The target is an ANTAR domain-containing protein from an unclassified Streptomyces.

Target sequence: MPSEGAGQRGAGRRRAQVSVGTDDGSRQAAASRAAVERAANVIVGVGRCTAAEARDILRRISLATDIKPFHVAQLVVEWGRTGSLCADVRHELERQLLRHTGAHEAI

Starting binder sequence: SEEEEELERELARLLRAFFRLLGQLEKAKSEEEREKALEEFLRSLGLPEEERKKYMEELKKAKTFQEFVRVKRKIQRYIRRRRRRQ

Predicted starting complex, target first:
């Protein structure tokens, strides 16, 4: 188990990467990135956009709704499972998808 | 190019119609309202009659959000194939 122990303890030579990742703030940032990745996959499936575009869409929804990015991502992941999404976020998601799938701002 | 602009316009139409459908399904209180929403969705897309009938059958069977998304993606692929390789 030496390789697992060395990596998990974040001690030895890998500490710089693992230690940063294990702080509470770093753990929250990693959890947020993971949630954004899952939400991006839902958006890609619905909107046929790239993963990069989906991440940008999530950021823009957060800014437009004043909901934290992590929470927007959680709402989108839940939407992918249930089909339920509050109207404000759903409408903003539609608006953003239209901007990113090549549709002009003019409808 | 004009080809790409027309494809983008068609895909935008599909996306708007799909989001409208999702909202209508959330509000539907009867099978009649549900079927009306499905019919409106498909008629708004300018599809040939055969394709509309096929997708209607699939949408009537859909029970989960992911099943609706799957049908929407099938329509999207049809639109892309029709314009690129026909």
């Amino acid at each position: 188990m030496p390789s697992e122990g060395a990596g998990q303890r974040g001690a030895g030579r890998r500490r710089a990467q693992v230690s940063v990742g294990t702080d509470d703030g770093s753990r929250q940032a990693a959890a947020s990135r993971a949630a954004v990745e899952r939400a991006a996959n839902v958006i890609v499936g619905v909107g046929r956009c790239t993963a990069a575009e989906a991440r940008d869409i999530l950021r823009r929804i957060s800014l437009a709704t004043d909901i934290k990015p992590f929470h927007v991502a959680q709402l989108v992941v839940e939407w992918g499972r249930t089909g339920s999404l509050c109207a404000d976020v759903r409408h903003e998601l539609e608006r953003q998808l239209l901007r990113h799938t090549g549709a002009h701002e003019a409808i | 190019s004009e080809e790409e602009e027309e494809l983008e316009r068609e895909l935008a139409r599909l996306l708007r119609a799909f989001f409208r459908l999702l909202g209508q399904l959330e509000k539907a209180k009867s099978e009649e309202e549900r079927e009306k929403a499905l019919e409106e969705f498909l008629r708004s897309l300018g599809l040939p009659e055969e394709e509309r009938k096929k997708y209607m059958e699939e949408l009537k069977k859909a029970k989960t959000f992911q099943e609706f998304v799957r049908v929407k993606r099938k329509i999207q692929r049809y639109i892309r194939r029709r314009r690129r390789r026909q």

All structures and binding effects described here came from computational models of the complex, not from measurements.

The first variant carried E26L, in helix 1 of the binder, where Glu26 formed a salt bridge with the target's Arg90. Predicted affinity decreased sharply. The model no longer placed the binder with confidence. Leucine cannot pair with a positive charge, so losing the salt bridge was the likely cause.

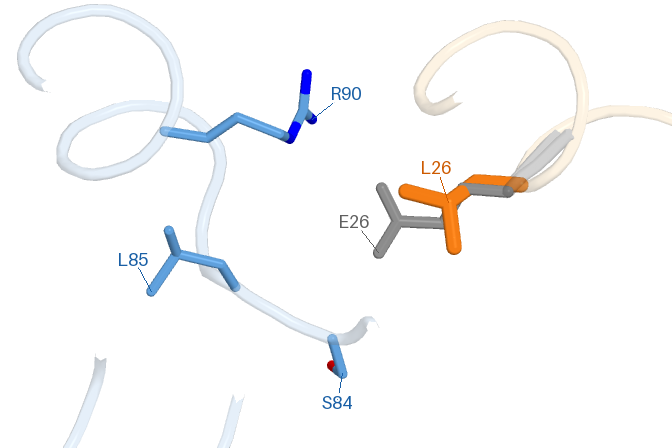
E26L overlaid on the earlier pose, with the old side chain in gray, the new one in orange and target residues Ser84, Leu85 and Arg90 in blue. Each close-up shows one of several predicted models, with close polar atoms joined by dashes; the text goes by what most predictions agree on, which may be fewer bonds.

In helix 4, Q66H replaced a glutamine that hydrogen-bonded to the backbone of target Gly80. Predicted binding was essentially unchanged. Histidine only grazed Gly80, suggesting that the hydrogen bond contributed little, and Gln66 stayed.

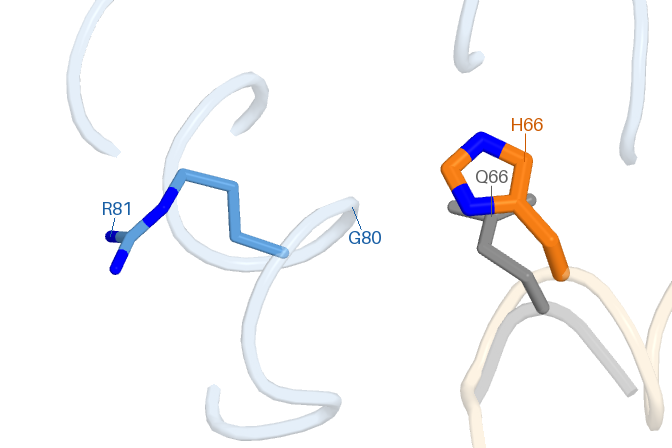
Q66H beside target Gly80 and Arg81.

A12W enlarged a helix 1 alanine that just brushed the target's Leu98. The mutation was computed to be strongly unfavorable. No reliable pose emerged, perhaps because tryptophan's rigid double ring was hard to accommodate at this edge of the interface.

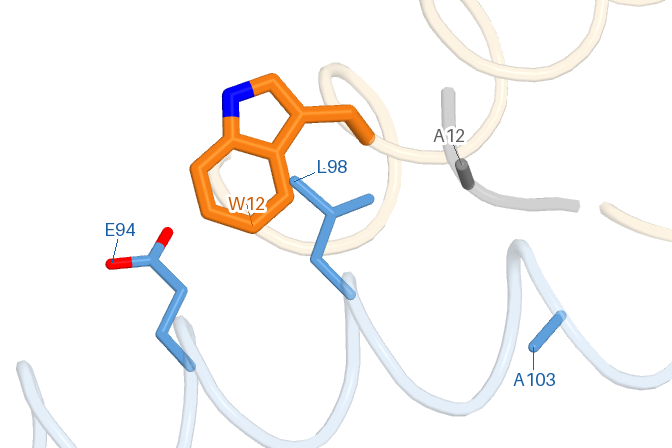
A12W with target Glu94, Leu98 and Ala103.

Phe19, also in helix 1, lay against Trp79, Arg90, Leu93, Glu94 and Leu97 of the target. With F19L, the design was predicted to bind much more weakly, and its placement became uncertain. Leucine is hydrophobic too, but probably lacked the size and flat face needed to fill this pocket.

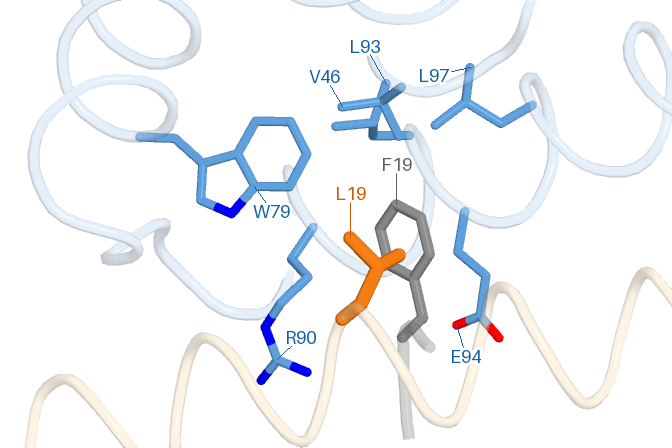
F19L among target Trp79, Arg90, Leu93, Glu94 and Leu97.

One turn away, L15N altered a leucine that rested on the target's Leu97 and Leu98. This variant was a far poorer predicted binder, with no well-defined pose. A small polar amide would cover those leucines poorly and find no hydrogen-bond partner in their side chains.

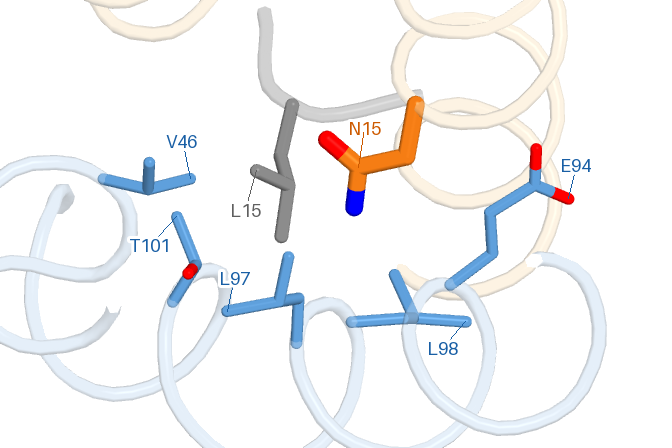
L15N near target Leu97, Leu98 and Thr101.

E8D shortened a helix 1 glutamate that packed against target Gly102, while keeping its negative charge. Predicted affinity hardly moved. Aspartate made only glancing contact with the target's Gly102, Ala103 and His104, so the glutamate's packing apparently mattered little. The mutation was not kept.

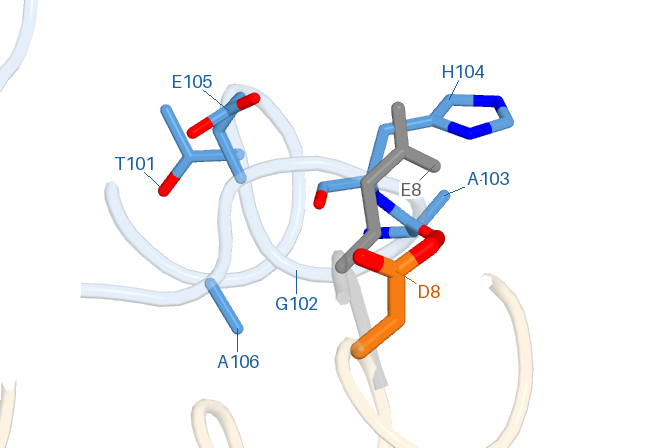
E8D alongside the target loop from Thr101 to Ala106.

E8R gave the same Gly102-contacting position a positive charge. Predicted affinity increased greatly, and this variant became the running best. Arginine packed against Gly102 just as glutamate had, so its contacts did not explain the gain. A positive charge may suit a target loop that includes the acidic Glu105, although Arg8 formed no salt bridge.

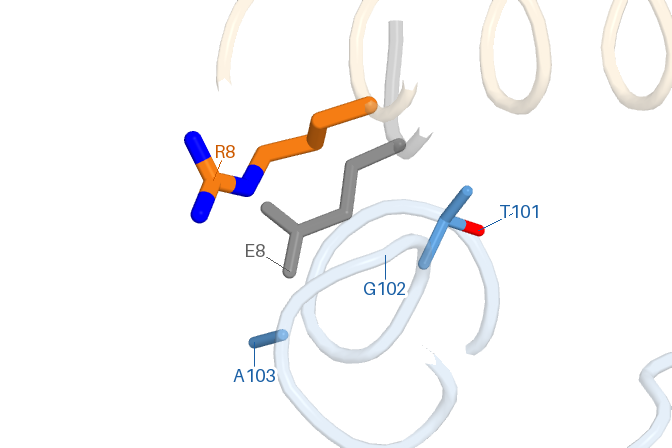
E8R with target Thr101, Gly102 and Ala103.

On the Arg8 background, F19K put lysine in place of the ring lodged among the target's Trp79, Leu93, Leu97 and their neighbors. It was predicted to destabilize the complex severely, and the binder's position could not be established. Target Glu94 was a possible charge partner, but the leucine and lysine results together suggested that the pocket depended on a broad aromatic side chain.

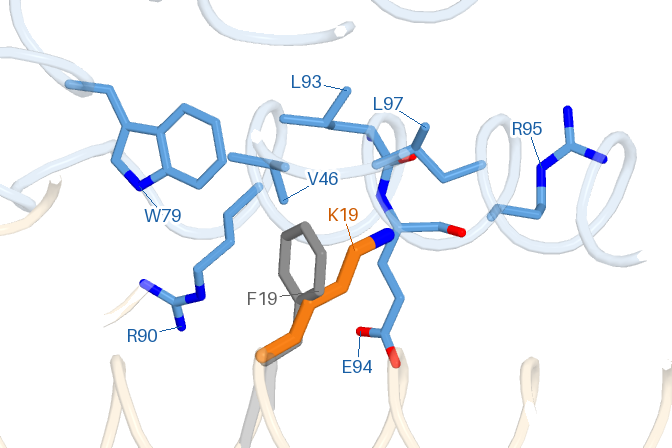
F19K overlaid on the earlier pose, among target Trp79, Arg90, Leu93, Glu94 and Leu97.

E5R reversed the charge of a glutamate near the start of helix 1 that had no consistent contact with the target. The computed effect was neutral, and Glu5 was retained. Arginine found no steady partner either. Evidently the benefit at position 8 did not extend to just any added positive charge.

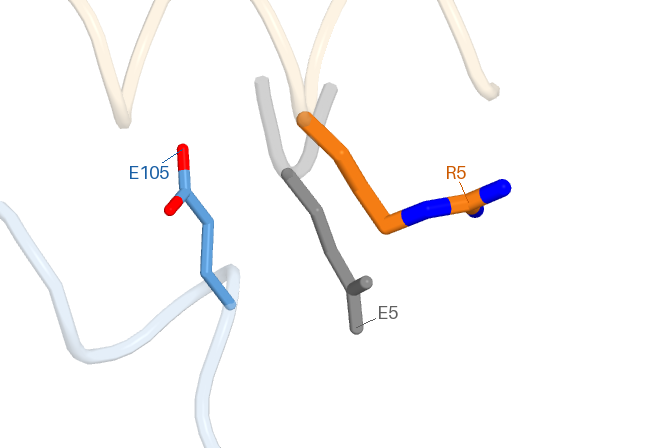
E5R and target Glu105.

L15Y exchanged the leucine lying on target Leu97 and Leu98 for a larger aromatic residue. The result was a much poorer predicted binder. Yet tyrosine still touched both leucines, packed against target Gly47 and hydrogen-bonded to its backbone. These contacts did not account for the loss, though the longer ring may have disturbed the fit of the surrounding interface. Added contacts need not mean tighter predicted binding.

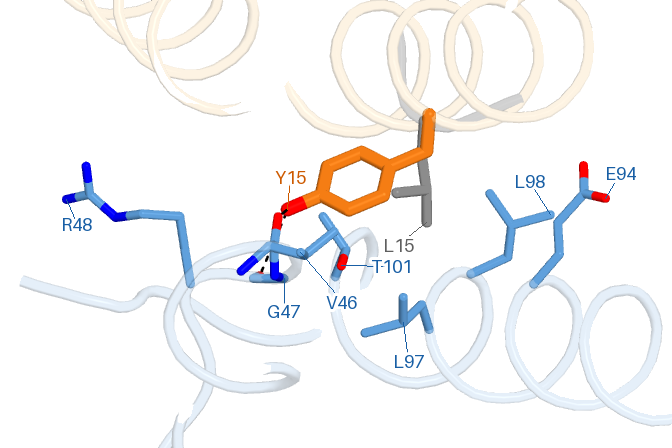
L15Y with target Gly47, Leu97 and Leu98.

In the running best, the binder's Arg80 in helix 4 packed against target Glu105 and formed a salt bridge with it. R80W left predicted affinity about where it was and was not adopted. Tryptophan gave up the bridge and only skimmed target Ala106. This charge pair was probably dispensable, as ion pairs with flexible chain ends often are.

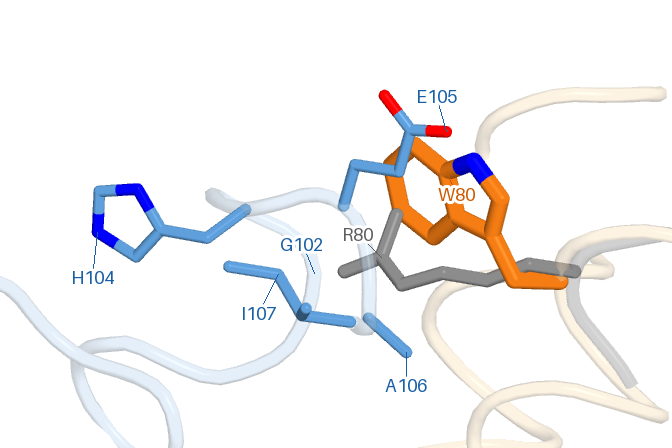
R80W near target Glu105, Ala106 and Ile107.

L15N was then tested with Arg8 present, again removing the leucine that covered the target's Leu97 and Leu98. It was computed to be highly unfavorable, and no dependable pose was found. Whatever Arg8 contributed, it apparently could not make up for this lost hydrophobic contact.

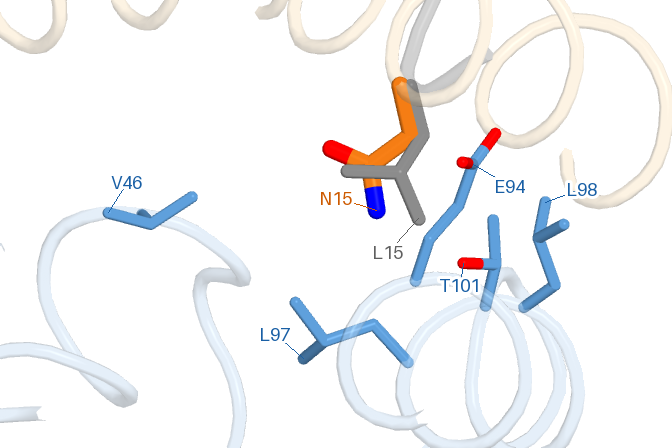
L15N overlaid on the earlier pose, near target Leu97, Leu98 and Thr101.

L22N changed a helix 1 leucine that leaned on the target's Trp79. The variant was predicted to bind more tightly and became the running best, carrying E8R/L22N. Asparagine hydrogen-bonded to the target's Trp79 and Arg90 and to the backbone of Gly83. Its amide can both donate and accept hydrogen bonds, so it likely satisfied polar groups that leucine could not. The same substitution thus had opposite effects at positions 15 and 22, plausibly because only the latter offered suitable partners.

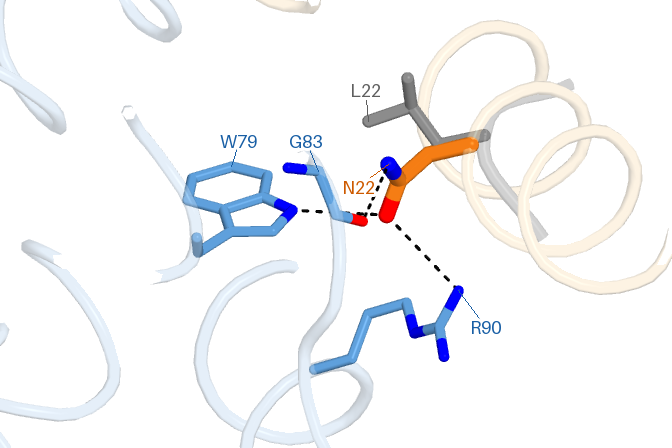
L22N with target Trp79, Gly83 and Arg90.

Phe18 in helix 1 packed against target Val46, and F18I swapped it for isoleucine. Predicted affinity fell steeply, leaving the binding pose in doubt. The shorter, beta-branched residue may have failed to reach Val46, or may have supported the binder's own helices less well.

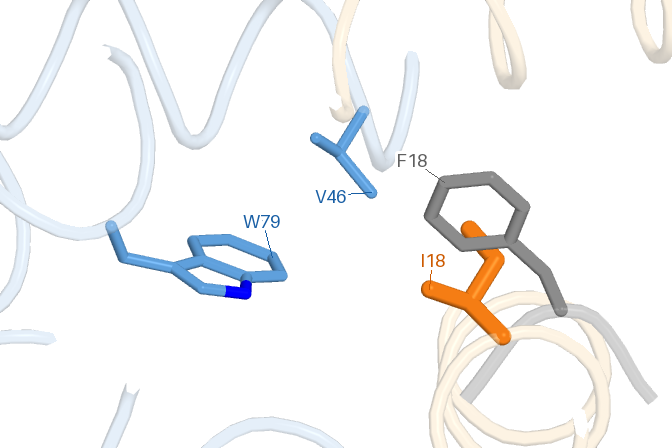
F18I overlaid on the earlier pose, near target Val46 and Trp79.

A12Y replaced the alanine that, in the running best, lightly touched target Leu98 and Thr101. Predicted binding stayed about level, so Ala12 remained. Tyrosine packed against Leu98, showing that an aromatic ring could fit here. The earlier loss with tryptophan may therefore have reflected its particular shape, although the two were tested on different backgrounds.

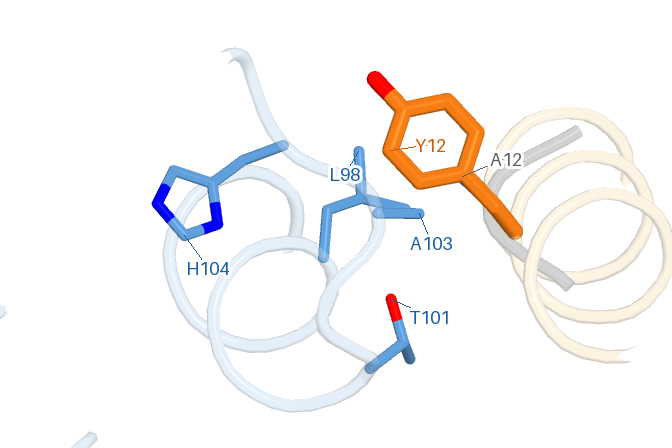
A12Y with target Leu98, Thr101, Ala103 and His104.

Y55F removed the hydroxyl from a helix 3 tyrosine that made no lasting contact with the target. It had no appreciable effect on predicted affinity and was not carried forward. Phenylalanine also stayed clear of the target, consistent with a conservative change outside the interface.

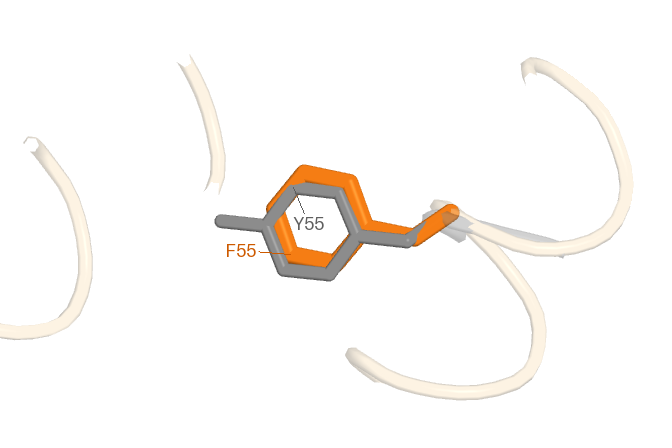
Y55F, with no target residue close enough to be drawn.

R8I substituted isoleucine for the arginine packed against target Gly102. This variant was predicted to bind far more weakly, and the model could not settle on a pose. Isoleucine lacks arginine's charge and reach, and either could have mattered, since both acidic residues also fell short of arginine here.

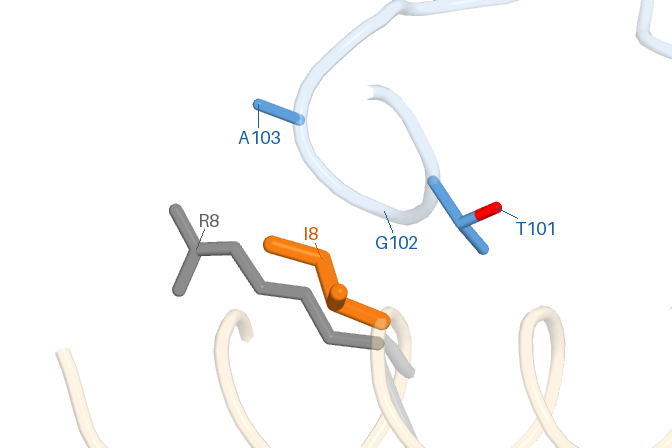
R8I overlaid on the earlier pose, near target Thr101, Gly102 and Ala103.

The best design overall was E8R/L22N, a far better predicted binder than the starting design, with a confidently modelled interface.

Final binder sequence: SEEEEELRRELARLLRAFFRLNGQLEKAKSEEEREKALEEFLRSLGLPEEERKKYMEELKKAKTFQEFVRVKRKIQRYIRRRRRRQ

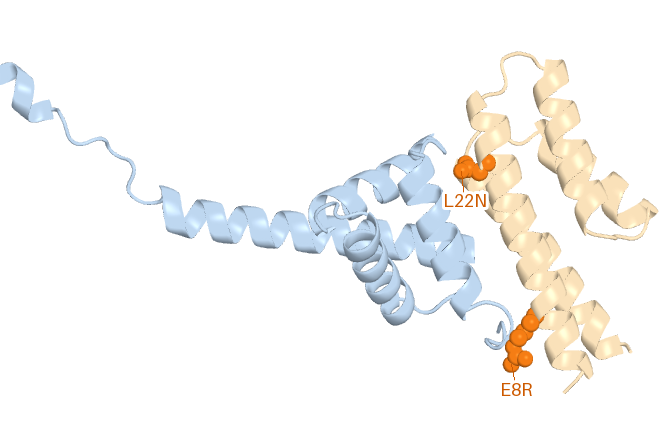
The final complex, with the target in pale blue, the binder in pale orange and the E8R/L22N side chains as orange spheres.

Against this target, the predictions favored a closely fitted hydrophobic face on binder helix 1. This meant Phe19 in the pocket lined by target Trp79, Leu93 and Leu97, Leu15 on target Leu97 and Leu98, and Phe18 on target Val46. Polar residues flanked that face. Binder Asn22 supplied hydrogen bonds to target Trp79, Gly83 and Arg90, while binder Glu26 paired with Arg90 and, in the final model, also hydrogen-bonded to target Ser84 and the Leu85 backbone. At the other end, arginine was preferred at position 8 beside target Gly102, for reasons that remained uncertain.

Helix 4 added contacts, including Phe65 against target Val46 and Trp79, and Val69 and Lys72 at Val46, but these residues were never varied. The mutations tried at binder positions 5, 55, 66 and 80 made little predicted difference. The predictions argued against replacing either helix 1 phenylalanine with a non-aromatic residue, putting a polar or oversized side chain at position 15, placing tryptophan at position 12, or trading the charges at positions 8 and 26 for hydrophobic groups.